Student: The target is a DUF86 domain-containing protein: MLVEKHEQIIQEVLDEIDSALKDSKGLVAHQRRLAFTLSLGAENLLELYFHKQNIMKGGAKLDHRWFKRKKESIFNQLSNQITTPITSVKDLDKFVLLICKIEDNRDELAYGSPTTDIILQKKINLFFELKKVLKC
The starting minibinder is: SLSSMSDKELLAYIASLLAAFKEAVANGSSDDSEIIARMLMSVRVLEKRAKDEGSLAALREMSRAIVDMHREAN

Folding the sequences together gives this model.
Amino acid sequence: MLVEKHEQIIQEVLDEIDSALKDSKGLVAHQRRLAFTLSLGAENLLELYFHKQNIMKGGAKLDHRWFKRKKESIFNQLSNQITTPITSVKDLDKFVLLICKIEDNRDELAYGSPTTDIILQKKINLFFELKKVLKC
Amino acid sequence: SLSSMSDKELLAYIASLLAAFKEAVANGSSDDSEIIARMLMSVRVLEKRAKDEGSLAALREMSRAIVDMHREAN
């Protein structure tokens, strides 16, 4: 996928977050859409980072479901997608931890009962922290 | 950009995403969740443009149906 395509998707996710934050009905009115879009954004941020580092293998693609697994399994899957040793990627453990926190409880947010604005704000804050540390 | 698409273009795009979703589910692809996110964002653009409560209610029902479809496939 082209760098421009990742950037376009991330901008669409940012626009969704902004719309949800500005809605007078609160974040819970956007809960299900936020569950899916924050996950999409996180995956695209890491893919964009790997492309900008020029370490993404041809045809490689990340799978958000990996981030529901134990750290060792996640790193094993990521090592298969990049051209350099996984240990050469500075701060990868920090990126992975943030993505795991974004993915945590996503199915409950998508399919379950309404949560709170505080919990949804926390998820949004995690997304912005990920974007900040990736410098994407 | 989703915001630059007309209502007709957005509805056509949503229809194309539905076809892609069915294919992703059939193939066991991780793309199913990404396609749902794109459908929901596209419906949200239409929601922001809606001028009456009937249209808005129909779009919110479409969003619920999209989430329910993903739940049923998983």
């Amino acid at each position: 996928m082209l760098v421009e395509k990742h950037e376009q998707i991330i901008q669409e996710v940012l626009d969704e977050i902004d719309s949800a934050l500005k809605d007078s009905k609160g974040l819970v009115a956007h809960q299900r859409r936020l569950a899916f879009t924050l996950s999409l954004g996180a995956e695209n941020l890491l893919e964009l980072y790997f492309h900008k580092q020029n370490i993404m293998k041809g045809g490689a693609k990340l799978d958000h479901r990996w981030f529901k697994r134990k750290k060792e399994s996640i790193f094993n899957q990521l090592s298969n997608q990049i051209t350099t040793p996984i240990t050469s990627v500075k701060d990868l453990d920090k990126f992975v931890l943030l993505i795991c926190k974004i993915e945590d409880n996503r199915d409950e947010l998508a399919y379950g009962s309404p949560t709170t604005d505080i919990i949804l704000q926390k998820k949004i804050n995690l997304f912005f922290e990920l974007k900040k540390v990736l410098k994407c | 950009s989703l915001s630059s698409m007309s209502d007709k273009e957005l509805l056509a795009y949503i229809a194309s995403l539905l076809a892609a979703f069915k294919e992703a589910v059939a193939n066991g692809s991780s793309d199913d969740s990404e396609i749902i996110a794109r459908m929901l964002m596209s419906v949200r653009v239409l929601e922001k443009r809606a001028k009456d409560e009937g249209s808005l209610a129909a779009l919110r029902e479409m969003s619920r149906a999209i989430v329910d479809m993903h739940r049923e496939a998983n």

Tutor: Every structure here, and every verdict on whether binding rises, falls or holds, is computed rather than measured.

Student: Binder Asp31 forms a salt bridge with target Lys61, and Arg38 rests on target Ile9, near Lys5. Is D31G/R38Q predicted to bind worse than the start?

Tutor: Yes, far worse, with no reliable bound structure. Glycine gives up the salt bridge and may loosen the helix, but either mutation could be responsible.

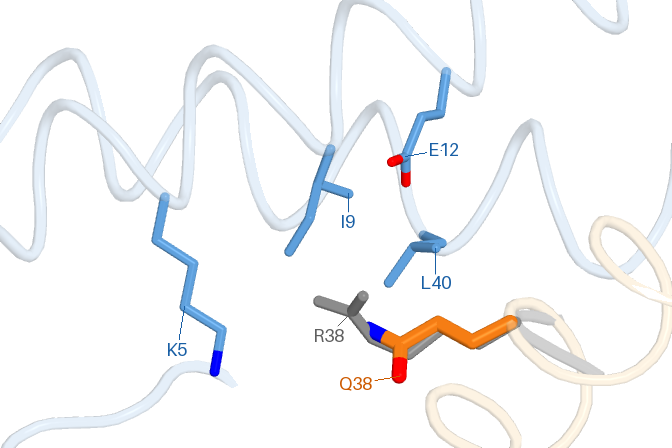
R38Q beside target Lys5, Ile9, Glu12 and Leu40, with the old side chain gray, the new one orange and target residues blue. Here and below, any dashes link polar atoms that lie close in one sampled model; the text follows the consensus of the predictions, so the two can differ.

Student: Binder His70 lies against target Phe36 and Tyr111, hydrogen-bonding to the latter. Would H70N be expected to bind less well?

Tutor: Yes, weaker binding is predicted. Asparagine keeps the hydrogen bond but loses the packing on both rings, suggesting that histidine's own ring matters.

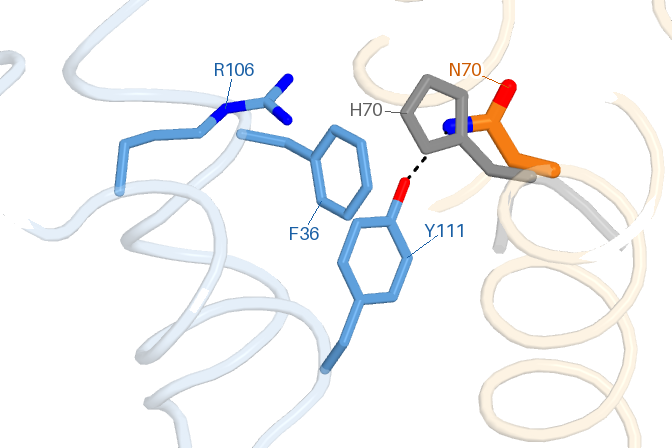
H70N with target Phe36, Arg106 and Tyr111.

Student: Binder Arg44 bonds to target Ser19 and Asp23 but lies against the like-charged Arg33. Does R38K/R44E, which also changes the residue on target Ile9, lose or gain predicted affinity?

Tutor: Neither. Lys38 still touches Ile9, while Glu44 pairs with target Arg33 and hydrogen-bonds to Ser19 and His30. Losing Asp23 and approaching the target's acidic Glu16 may cancel the benefit.

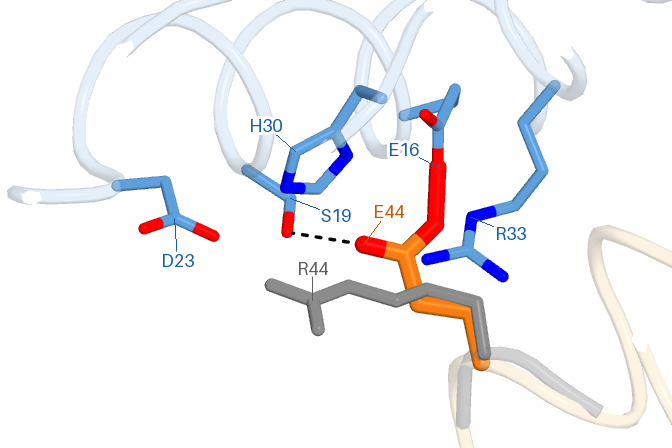
R44E with target Glu16, Ser19, Asp23, His30 and Arg33.

Student: Binder Ser29 grazes target Arg65, and binder Leu40 packs against target Arg33 and Phe36. Is S29E/L40D a predicted improvement or regression?

Tutor: A large regression, without a credible pose. I suspect the cost of burying aspartate against an aromatic ring, though Glu29 is not tested separately.

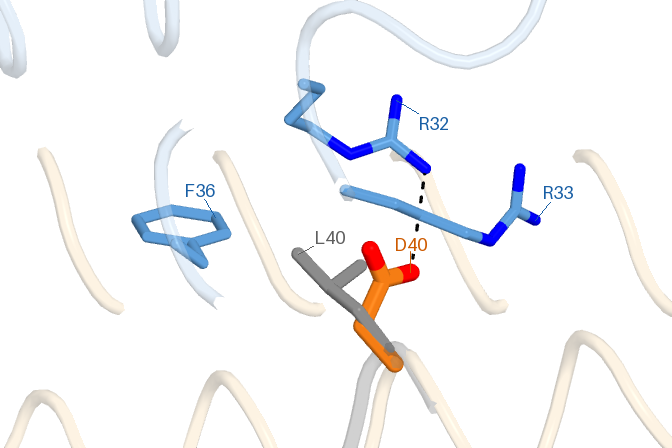
L40D with target Arg32, Arg33 and Phe36.

Student: Binder Ala37 nestles among target Phe36, Thr37 and Leu40. Is A37K/L40Q, which again replaces the leucine on target Arg33 and Phe36, worse in the model?

Tutor: Yes, much worse, and no placement is convincing. Lysine probably overfills alanine's space, and glutamine makes a greasy contact polar; either might suffice.

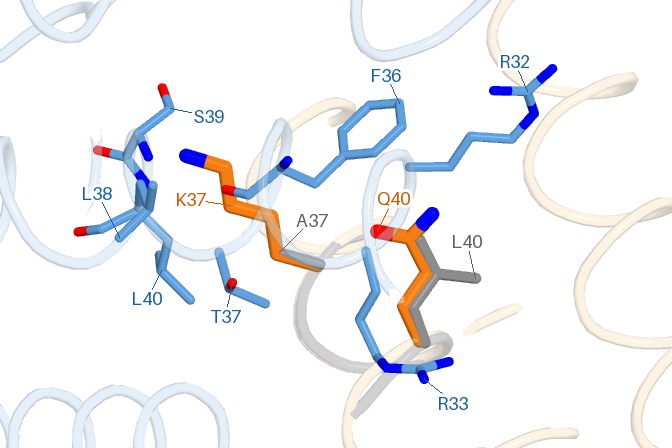
A37K/L40Q laid onto the earlier design's pose, around target Arg33, Phe36, Thr37 and Leu40.

Student: Binder Arg71 leans on target Tyr111, and Asp31 pairs with target Lys61. Would one anticipate weaker predicted binding from D31Y/R71W?

Tutor: Yes, it is predicted to be far weaker. Both new rings touch the same partners, but the salt bridge is gone, and binder Arg64 sits near target Arg32. Both mutants lacking Asp31 fare badly, hinting that its charge matters, though neither isolates it.

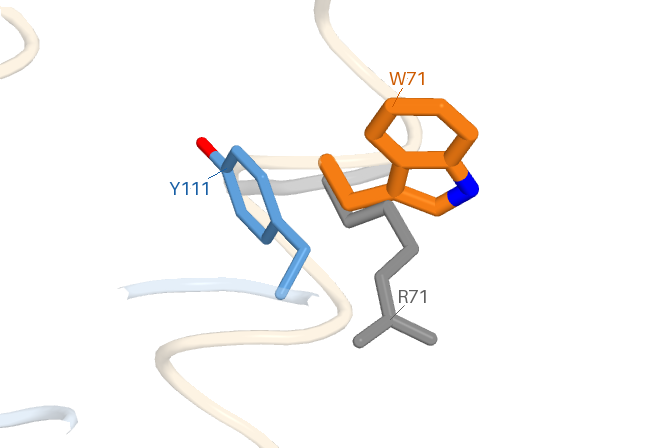
R71W with target Tyr111.

Student: Binder Ser33 touches target His64 and hydrogen-bonds to Arg106. Does S33D lose or gain predicted affinity?

Tutor: Neither, so the start remains the running best. Aspartate makes a salt bridge with Arg106 and a hydrogen bond to His64. Packing lost elsewhere, including binder Ala37 on target Thr37, may offset them.

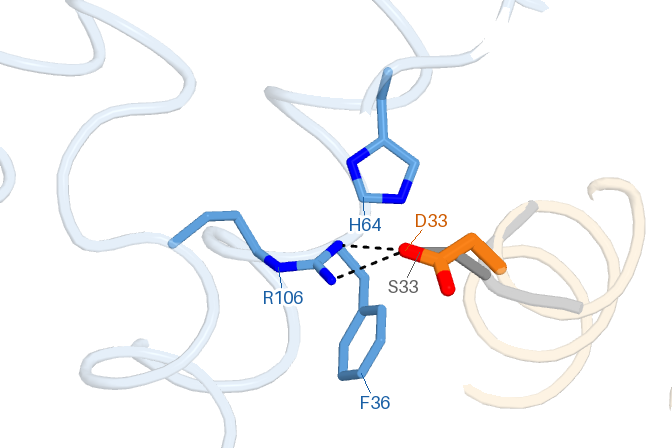
S33D with target Phe36, His64 and Arg106.

Student: A37R/R71E changes the alanine against target Phe36, Thr37 and Leu40, and the arginine on Tyr111. Improvement or regression?

Tutor: A severe predicted regression, with no trustworthy complex. As with lysine, a long charged side chain probably cannot fit at 37, although Glu71 may contribute.

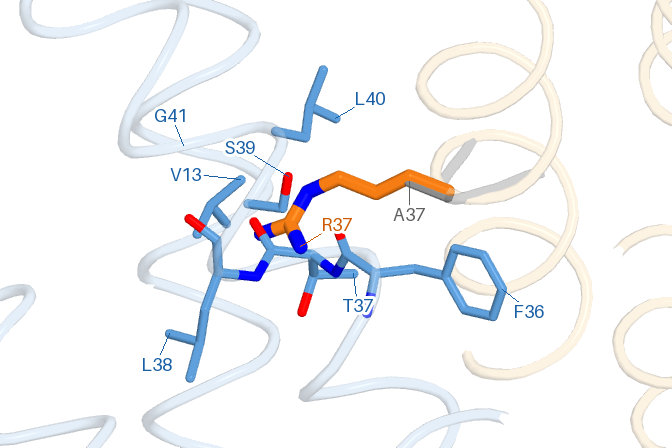
A37R laid onto the earlier design's pose, around target Val13, Phe36, Thr37 and Leu40.

Student: Binder Glu34 touches target Leu40 and pairs with Lys61, close to the acidic Glu43. Is S29R/E34M, which also replaces the serine skimming target Arg65, worse?

Tutor: Yes, it is predicted to be worse. Arg29 finds no lasting partner, while Met34 spreads over target Ser39, Leu40, Glu43 and His64. That packing may not repay the lost salt bridge, but the mutations cannot be separated.

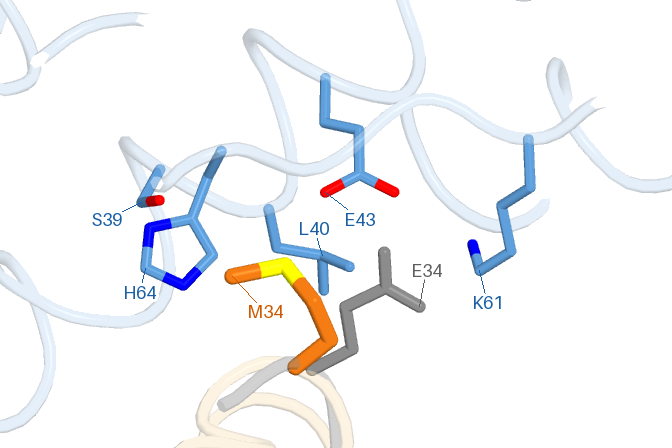
E34M with target Ser39, Leu40, Glu43, Lys61 and His64.

Student: Binder Arg60 sits near another positive charge, target Lys25. Would R60L be expected to bind less well?

Tutor: No, comparable binding is expected. Leucine makes no stable target contact, and the repulsion it removes is presumably minor.

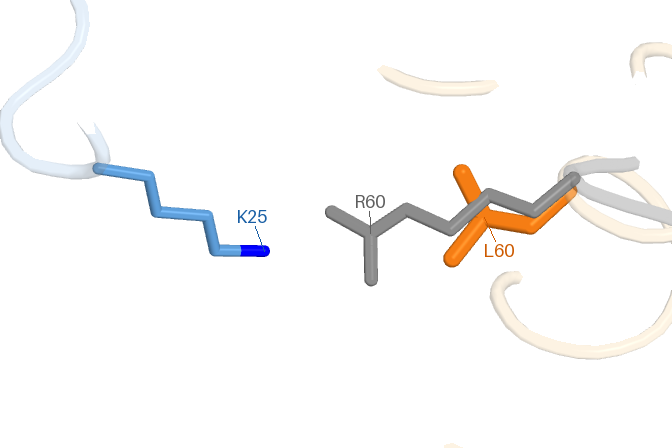
R60L with target Lys25.

Student: S33D/R44H alters the serine by target His64 and Arg106, and the arginine by target Ser19, Asp23 and Arg33. Does it lose or gain affinity in the model?

Tutor: It gains predicted affinity and becomes the running best, so both mutations carry forward. Asp33 again engages His64 and Arg106. His44 packs against and hydrogen-bonds to target Glu16 and Arg33, and binder Lys48 reaches target Ser19. Since S33D alone is neutral, histidine probably makes the difference, perhaps with Asp33's help: being largely uncharged, it can suit both an acidic and a basic neighbour.

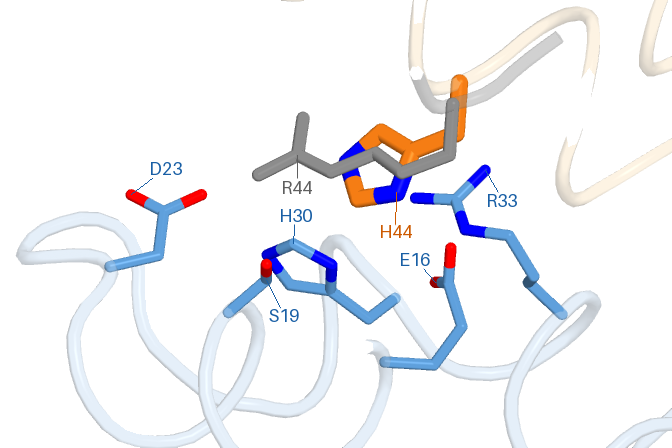
R44H with target Glu16, Ser19, Asp23, His30 and Arg33.

Student: Binder Leu40 rests on target Arg33 and Phe36. Is L40I an improvement or a regression over the new running best?

Tutor: A predicted regression. Isoleucine keeps both partners, and binder Glu47 even gains a salt bridge with target Arg33, so the contacts don't explain it. Branching nearer the backbone may fit this helical site less well.

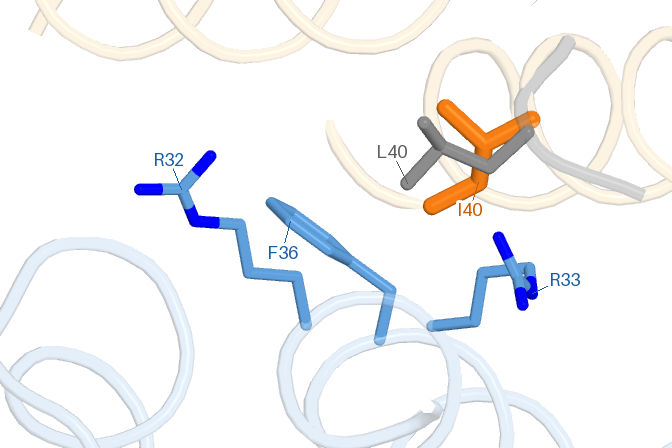
L40I with target Arg32, Arg33 and Phe36.

Student: Binder Ile36 packs against target Phe36, and His44 bridges target Glu16 and Arg33. Is I36F/H44R worse?

Tutor: Yes, far worse in the prediction, with no dependable pose. Restoring arginine presumably surrenders the recent gain, but earlier designs dock with it, so the bulkier ring at binder position 36 is the likelier reason the pose disappears.

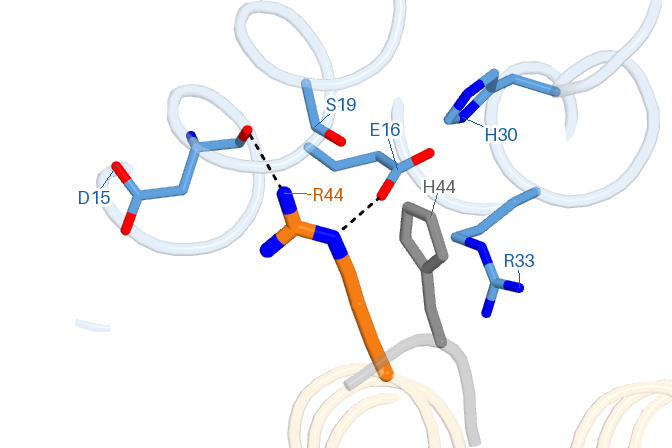
H44R with target Asp15, Glu16, Ser19, His30 and Arg33.

Student: In the running best, binder Arg38 touches only target Ile9. Would R38Y be expected to bind less well?

Tutor: No, better binding is predicted, and it becomes the running best. Tyrosine covers target Ile9, Glu12 and Leu40, while binder Leu2 gains a backbone hydrogen bond to Glu12. The broad ring seems to fill this partly hydrophobic surface better than a slender charged chain.

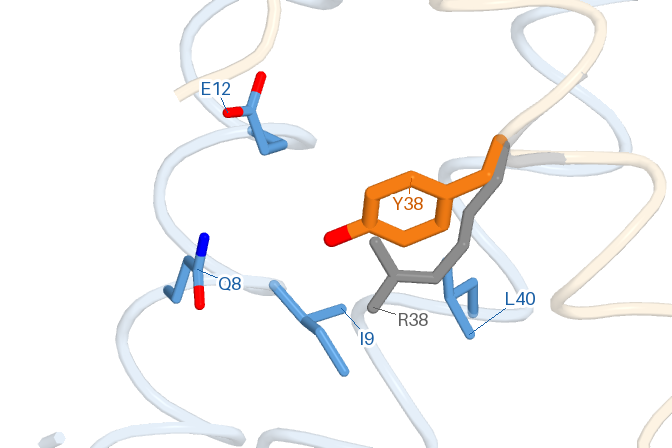
R38Y with target Gln8, Ile9, Glu12 and Leu40.

Student: Binder Leu2 also packs against that Glu12, and binder Arg64 lies near target Arg32. Does L2K/R64E lose or gain computed affinity?

Tutor: It loses predicted affinity. Lys2 forms a salt bridge with Glu12, but Glu64 finds no steady partner. Leu2's contacts go, as do Tyr38's packing on Glu12 and Lys48's bond to target Ser19, which may outweigh the new charge pair.

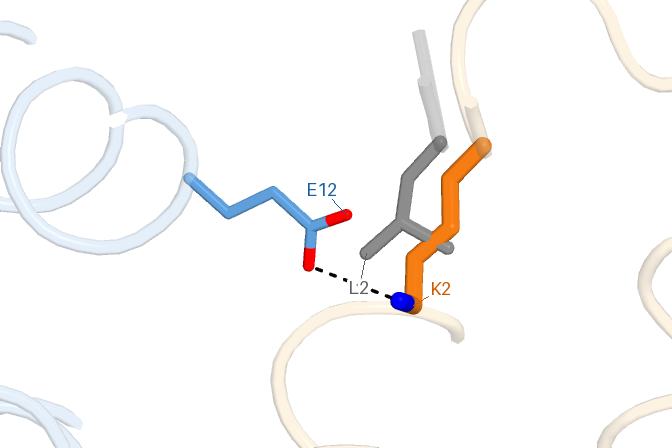
L2K with target Glu12.

Student: Binder Asp33 holds target His64 and Arg106, and His44 holds target Glu16 and Arg33. Is D33W/H44E an improvement or a regression?

Tutor: The model indicates a regression. Tryptophan contacts target Phe36, Ser39, His64 and Arg106 but forfeits the salt bridge. Glu44 pairs with target Arg33 yet faces Glu16, which binder Met41 no longer touches. Either charge change could be the cost.

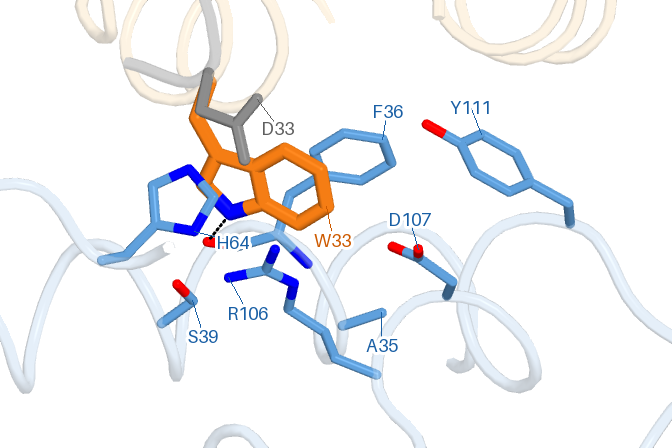
D33W with target residues including Phe36, Ser39, His64 and Arg106.

Student: Binder Lys48 hydrogen-bonds to target Ser19. Is K48I worse?

Tutor: No, it is predicted to be equivalent, and the running best stays. Isoleucine only brushes Ser19, so that hydrogen bond appears dispensable.

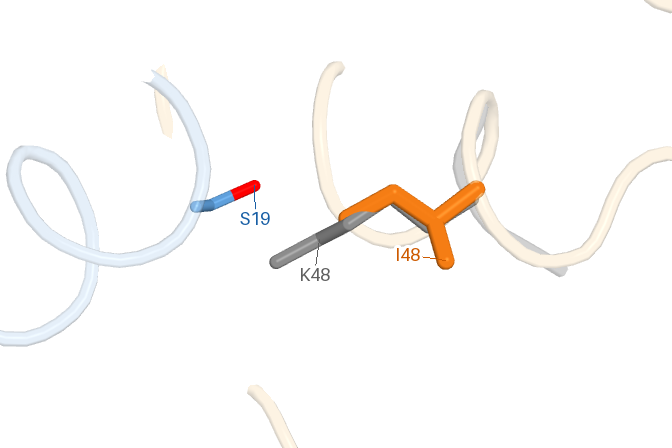
K48I with target Ser19.

Student: Binder Glu47 hardly reaches target Arg33, while His44 engages both it and Glu16. Would one anticipate weaker predicted binding from H44K/E47N?

Tutor: Yes, it is expected to be much weaker. Lys44 pairs with Glu16 and lies against Arg33 without hydrogen-bonding to it, and Asn47 has no lasting contact. Binder Ala37, Met41 and Lys48 also lose contacts. Placing a positive charge by Arg33 while removing a nearby acid may be the trouble.

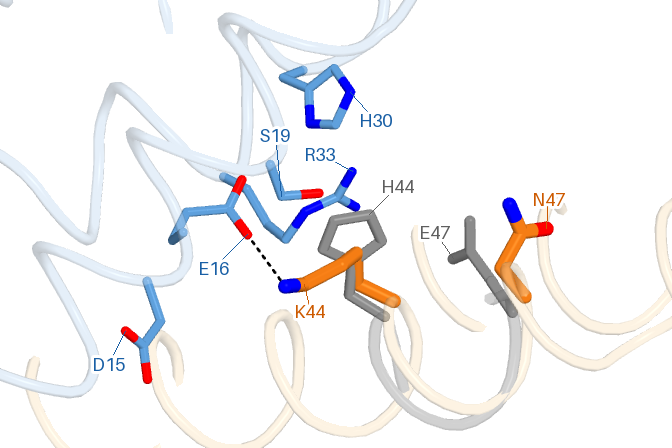
H44K/E47N with target Asp15, Glu16, Ser19, His30 and Arg33.

Student: Which design is best overall?

Tutor: The one carrying S33D/R38Y/R44H, predicted to bind far better than the start, with a confidently modelled interface: SLSSMSDKELLAYIASLLAAFKEAVANGSSDDDEIIAYMLMSVHVLEKRAKDEGSLAALREMSRAIVDMHREAN

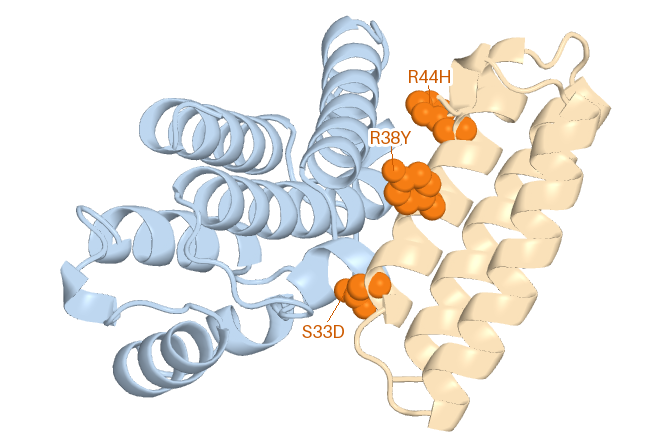
The final complex, with the target pale blue, the binder pale orange and side chains that differ from the start as orange spheres.

Student: What does this target want from a binder?

Tutor: The predictions favor a close-fitting hydrophobic centre on the binder's second helix. Ile36, a small Ala37 and Leu40 surround target Phe36, with Met41 alongside on target Thr37 and Tyr38 covering target Ile9 and Leu40. From the third helix, Val67, His70 and Arg71 meet target Tyr111, and histidine does better than asparagine at 70.

Around that centre, they favor histidine at 44, between target Glu16 and Arg33, and acids at 31 and 34, facing target Lys61. Asp33 complements target Arg106, though it brings no gain alone. Binder positions 48 and 60 appear tolerant.

They disfavor bulk at 36 and 37, polar residues or even isoleucine at 40, charged replacements for His44, and trading salt bridges for extra packing. Most of those warnings come from paired mutations, so they are less certain than the evidence for Tyr38, Leu40 and His70.